User: The target is a bacterial HEPN domain-containing protein: MKHATDAALDQLDALLILLRQIEGLREKKRGTFYRRSSAFLHFHEDPKGLFADLRYPDDWHRFPVNTEAEQNALVTAARDLLQSLQATQSTRRTA
The starting antibody Fv is: VH: QITLKESGPTLVKPTQTLTLTCTVSGFSLKGYEIHWIRQPPGKALEWLGVINFDDYTDYNAAFMSRLTITKDNSKNQVVLTMNNMDPVDTATYYCARIDFITGSFAYWGQGTLVTVSS VL: DIQMTQSPSSLSASVGDRVTITCKASQDISNDVAWYQQKPGKAPKLLIYDASKRHTGVPDRFSGSGYGTDFTFTISSLQPEDIATYFCQQSYSFPITFGQGTKLEIK

In silico complex, binder last:
């Protein structure tokens, strides 16, 4: 498992376009997405295929991204995680 | 408890290579990126770069030709290497980690002053 | 690179005064601003993130506001322990950049 090369990222162009539309994420380098100063989503390649790593509060969670269905699931997971993090910040402030 | 501590030489001659080590505890380097930030005396902080959990690095373009950041997860260490030091590189050097919820630098080492003497 | 221009560069005020410090970003950075306190010989301490949210344990007298390019940091009632340098930070894009700081002194 290694950080995805440009060749691997070329296979993910459609997914990158979707991720660039997500509010609250900044692609600070091709295929690397941040929330503020915090790394949030990266891509890796392996003989078994292409994967995304998404940063949850407890750890990084790995998603396959080889099919359109898998890519759409990642986009949904990223949006849901961002909403959850927003809610957590609001709860901390009211406590 | 989360801690970071910078260590290395405090005096370097011009043209020499600086090597600084950030030793961390209270968290796993597998889960968090580490940033290097410096502050010349009386001046603004300057971001140098970051090493991510998978050893991938991003560097400030102003320094990238002479800057390398590496790490050893088993030793809880992140290493900054900066070639061809010059007196203008005299600064306090910090390593820093984000707080996950805020996405901002809540955890800093105490810093180490590196003087580059001509 | 995004420049963060901070003003004033230094400030002298009395205990109990309201203190205001500003940062201007060279481009729209949404609310991606943090504010730090730094005492001599010490590492920076995070006070405000997301332009307006206080970090855990930060007293209520510290606040921030702004969106886009103009950001304000306020101490509502200055205390003796607030002597420090204060600076802003953007993390909207690499390289991460910082304001030059405002040195706050008490009369």
Where do they meet?

Expert: The heavy chain covers target strand residues including His42, His44, Arg55 and Trp60, and both chains surround the target's Arg36–Ser37 loop. Numbering is sequential along each chain. All structures and binding effects here are predictions, not experimental findings.

User: Do heavy Gly31Phe, Asp54Gln and Phe100Arg hold the target more firmly than our first reference, the starting design?

Expert: No, less firmly, by prediction. Heavy Phe100 in CDR-H3 rests against target Arg55, Tyr56, Pro57 and Leu85; arginine loses that packing and brings like charge near Arg55. Heavy 31 loses its hydrogen bond to target Trp60, and heavy 54 switches partners, so blame is unresolved.

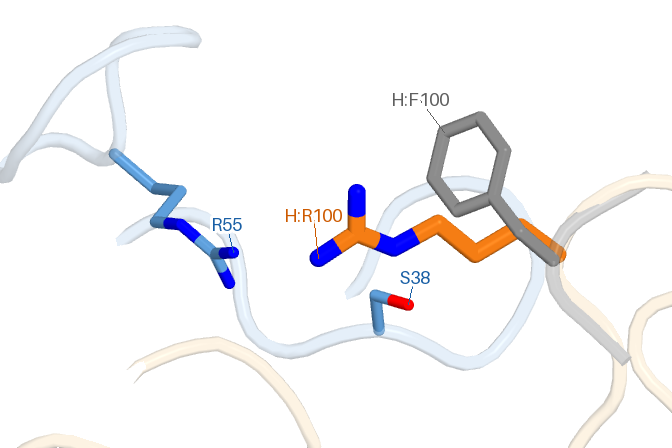
Heavy Phe100Arg, old side chain gray and new orange, with target Ser38 and Arg55 in blue. These views use one predicted model apiece and draw its polar contacts as dashes; only those that persist from model to model count as bonds in the text.

User: Are heavy Ile101Trp with light Asp50His and Phe94Trp likely to make the binder stickier?

Expert: No, likely far less sticky. This mutant cannot be placed reliably, so its contacts are unknown. Removing light Asp50's salt bridge to target Arg36 could hurt, as could crowding by either tryptophan.

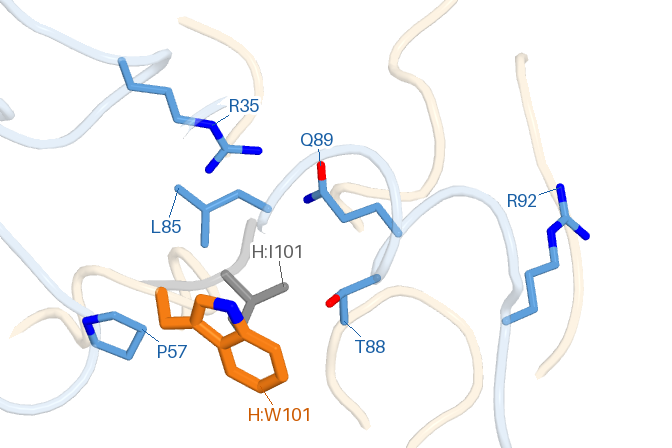
Heavy Ile101Trp with target Thr88, Gln89 and Arg92.

User: Do heavy Thr57Asn and Phe105Arg give the target a stronger partner?

Expert: No, a much weaker one is predicted, with no dependable pose. In the reference, heavy Thr57 only grazes target Lys29, while heavy Phe105 lies against target Ser37, where a charged side chain may fit poorly.

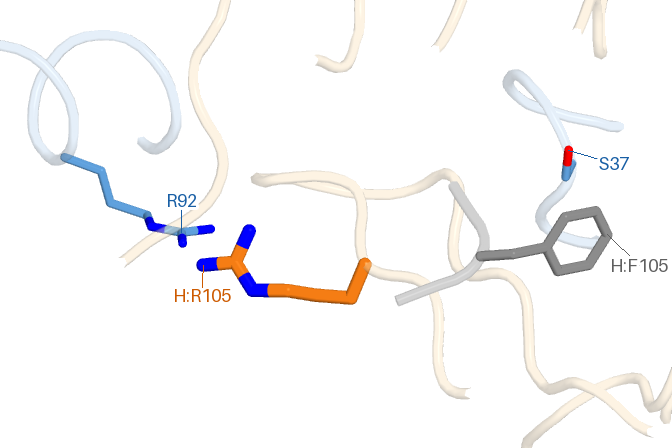
Heavy Phe105Arg with target Ser37 and Arg92.

User: Is light Phe94Tyr an upgrade for binding?

Expert: No, it's a predicted downgrade. Either ring in CDR-L3 meets target Lys28 and Tyr34, but heavy Phe105 and light Gln89 lose hold of target Ser37. The added hydroxyl may disturb that junction.

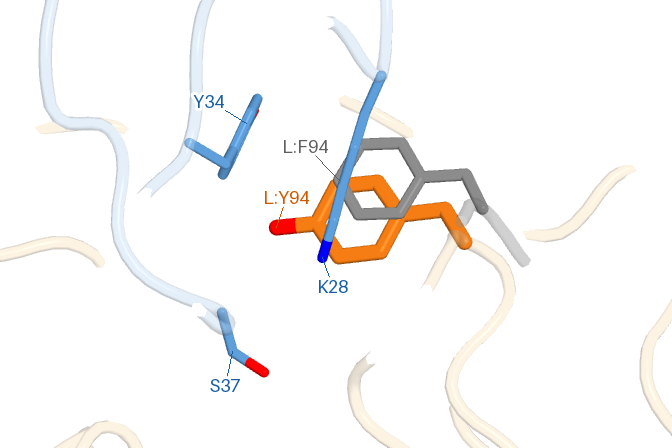
Light Phe94Tyr with target Lys28, Tyr34 and Ser37.

User: Does heavy Asn52Asp leave the target bound more firmly?

Expert: No, less firmly in the model. This CDR-H2 residue trades a hydrogen bond with target Tyr34 for one with His42. The neutral amide, which can donate as well as accept, may suit the spot better.

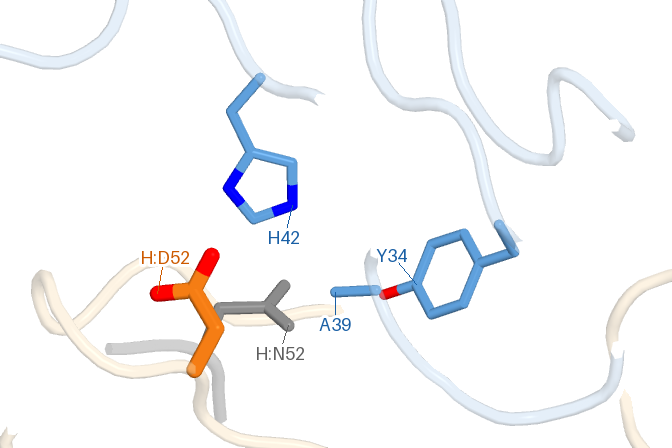
Heavy Asn52Asp with target Tyr34, Ala39 and His42.

User: Are heavy Gly31Ser and Ile34Val likely to make it stickier?

Expert: Yes, it is predicted to be stickier and becomes the reference. In CDR-H1, Ser31 keeps the backbone hydrogen bonds to target Arg55 and Trp60, and its hydroxyl adds one to Asp59. Heavy 34 has no lasting contact either way, so serine is the likelier contributor, though it isn't tested alone.

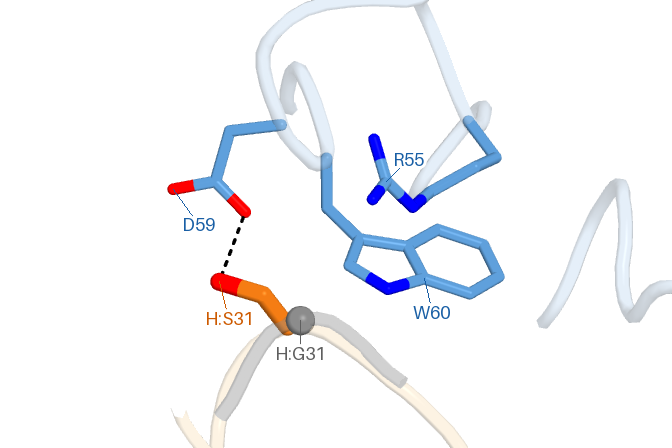
Heavy Gly31Ser with target Arg55, Asp59 and Trp60.

User: Could you check whether heavy Phe53His with light Phe94Pro makes a stronger partner?

Expert: It makes a far weaker one, by prediction. At heavy 53, histidine hydrogen-bonds to target Asp53 and Trp60 but gives up packing against His44 and Asp53. Light Pro94 keeps target Lys28 and loses Tyr34, while heavy Glu33 and Asn52 also lose contacts. Either mutation could be responsible.

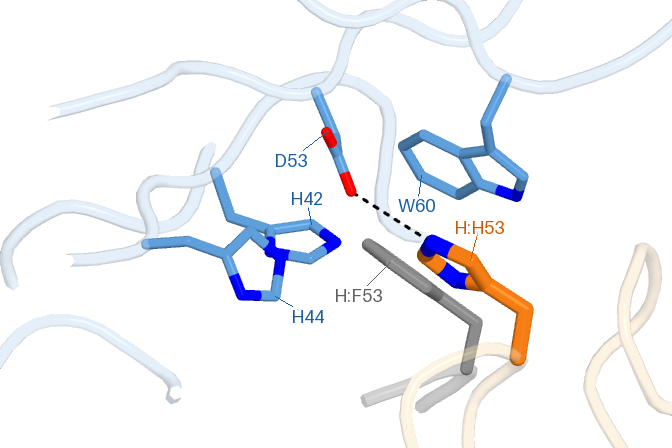
Heavy Phe53His with target His42, His44, Asp53 and Trp60.

User: Is heavy Asp54Asn an upgrade over the reference?

Expert: No, a computed downgrade. The CDR-H2 aspartate hydrogen-bonds to target His3 and His44; asparagine stays against His44 but makes neither bond. These histidines seem to prefer a carboxylate, consistent with glutamine also losing both bonds.

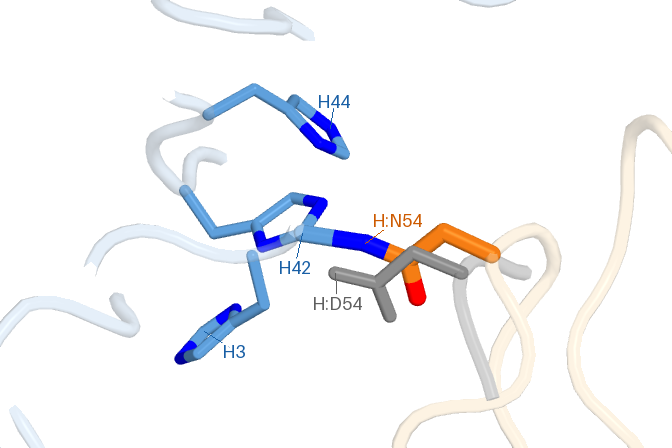
Heavy Asp54Asn with target His3, His42 and His44.

User: I'm curious whether light Ser30Arg holds the target more firmly.

Expert: Yes, more firmly as modelled, making this the reference. The CDR-L1 serine has no steady contact, whereas arginine just brushes target Glu23, and light Ser93 gains a hydrogen bond to target Arg26. Charge attraction may help, though such faint contact explains little.

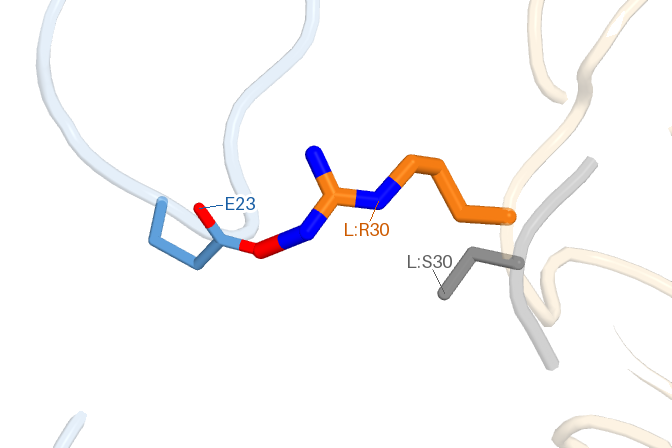
Light Ser30Arg with target Glu23.

User: Would heavy Val34Ile with light Arg30Ser and Phe94Pro be stickier?

Expert: No, it is expected to be far less sticky. Two mutations undo retained changes, and proline again loses target Tyr34. The binder shifts, breaking hydrogen bonds from heavy Ser31 and Tyr32 to target Trp60 and Arg55. Both proline mutants fare badly, but neither isolates it.

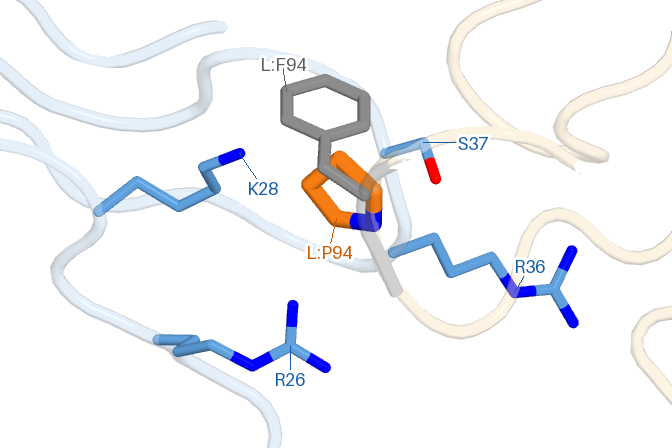
Light Phe94Pro with target Arg26, Lys28, Arg36 and Ser37.

User: Does heavy Phe53His alone give the target a stronger partner?

Expert: No, a much weaker one is computed. Phenylalanine in CDR-H2 nestles against target His44, Asp53 and Trp60; histidine meets only His42 and Trp60, and contacts elsewhere with target Ala39, Ser37 and Arg26 loosen. This patch apparently needs the larger, nonpolar ring.

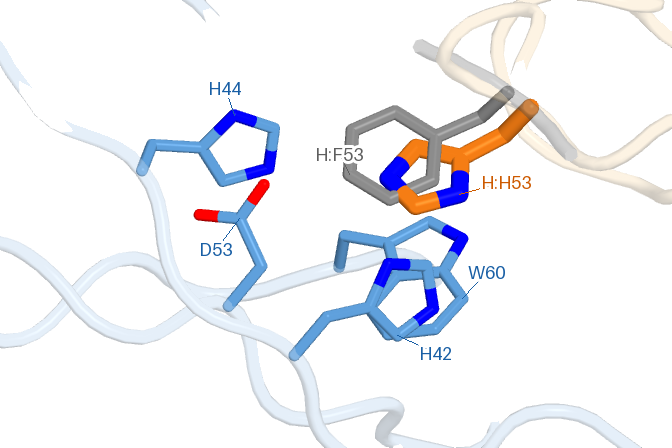
Heavy Phe53His with target His42, His44, Asp53 and Trp60.

User: Is heavy Tyr56Phe with light Ser91Tyr and Tyr92Ser an upgrade?

Expert: No, the prediction is a downgrade. Without its hydroxyl, heavy 56 loses a hydrogen bond to target Lys29. Light Tyr91 forfeits serine's bonds to target Arg36 and Ser37, and light Ser92 hardly reaches target Arg26, which tyrosine both covers and bonds to. These costs can't be separated.

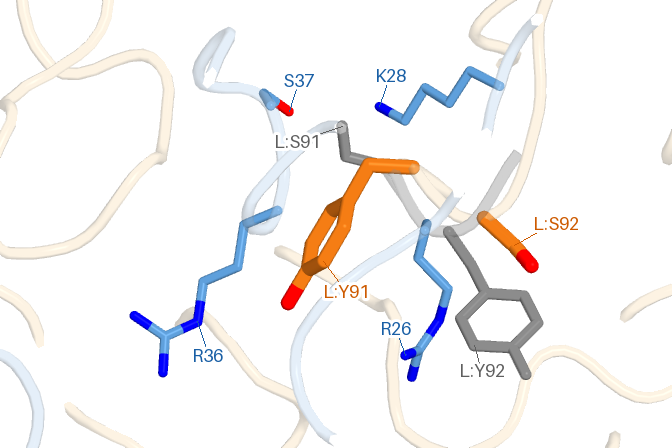
Light Ser91Tyr and Tyr92Ser with target Arg26, Lys28, Arg36 and Ser37.

User: On the current reference, does heavy Asp54Asn bind more firmly?

Expert: No, it is again predicted to bind less firmly. The hydrogen bonds to target His3 and His44 vanish, and now the His44 packing goes too, strengthening the case for a carboxylate.

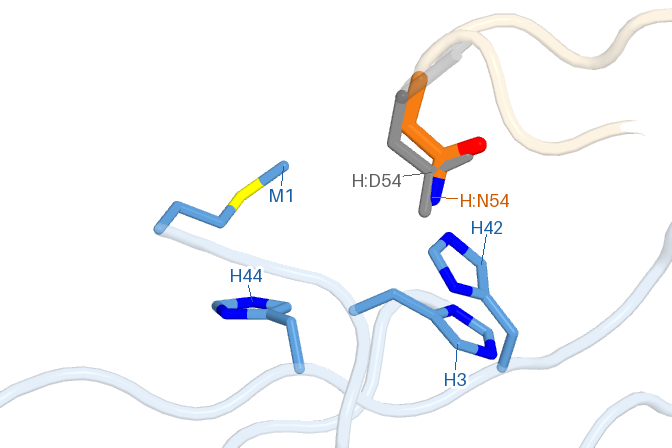
Heavy Asp54Asn with target Met1, His3, His42 and His44.

User: Are heavy Ile101Gln with light Arg54Ile and Ser91Asp likely to make it stickier?

Expert: Yes, stickier by prediction, and this becomes the reference. Light Asp91 keeps hydrogen bonds to target Ser37 and adds a salt bridge to Arg36. Target Arg26 gains a bridge to light Asp32 but loses its bonds to light Tyr92. Heavy 101 keeps its backbone bonds while its packing moves from target Arg92 to Thr88 and Gln89; light 54 makes no steady contact. Charge pairing plausibly helps, but no mutation is isolated.

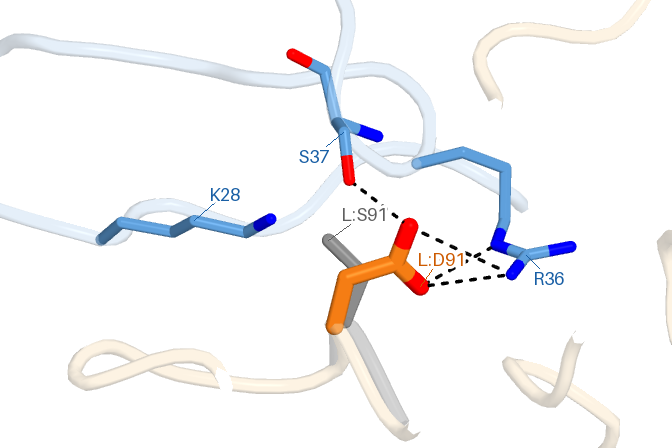
Light Ser91Asp with target Lys28, Arg36 and Ser37.

User: Do heavy Ser104Arg and light Phe94Tyr make a stronger partner?

Expert: No, a weaker one in the model. Heavy Ser104 only skims target Arg36; arginine presses like charge against it, and the salt bridge from light Asp91 disappears. Repulsion is plausible, but light Tyr94, despite a new bond to the target's Ser37 backbone, is also unfavorable in its earlier solo test.

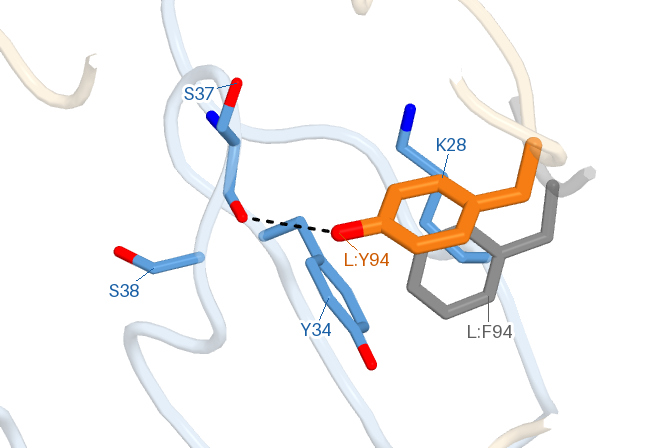
Light Phe94Tyr with target Lys28, Tyr34, Ser37 and Ser38.

User: Which design comes out best overall?

Expert: The one carrying heavy Gly31Ser, Ile34Val and Ile101Gln with light Ser30Arg, Arg54Ile and Ser91Asp. It is predicted to bind far better than the start, with a confidently modelled interface.

Its sequence is: VH: QITLKESGPTLVKPTQTLTLTCTVSGFSLKSYEVHWIRQPPGKALEWLGVINFDDYTDYNAAFMSRLTITKDNSKNQVVLTMNNMDPVDTATYYCARIDFQTGSFAYWGQGTLVTVSS VL: DIQMTQSPSSLSASVGDRVTITCKASQDIRNDVAWYQQKPGKAPKLLIYDASKIHTGVPDRFSGSGYGTDFTFTISSLQPEDIATYFCQQDYSFPITFGQGTKLEIK

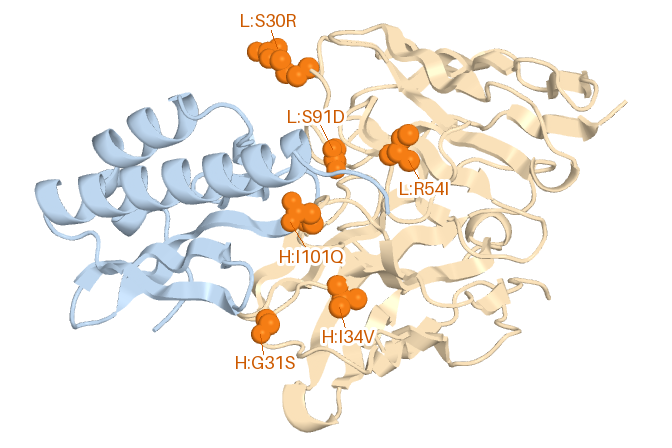
The final complex, target pale blue and binder pale orange, with side chains that differ from the start as orange spheres.

User: What does this target want from a binder?

Expert: On the heavy chain, the predictions favor a nonpolar aromatic ring at 53 against target His44 and Trp60, a carboxylate at 54 for target His3 and His44, and a neutral amide at 52. On the light chain, they favor phenylalanine at 94 against target Lys28 and Tyr34, and arginine at 30 near target Glu23.

With less certainty, since the evidence comes from combined mutations, they favor a small hydroxyl at heavy 31 for target Asp59, phenylalanines at heavy 100 and 105, tyrosines at heavy 56 and light 92, and acids at light 50 and 91 around target Arg36.

They argue against positive charge beside target Arg36 or Arg55, histidine at heavy 53, amides at heavy 54, and tyrosine, or probably proline and tryptophan, at light 94.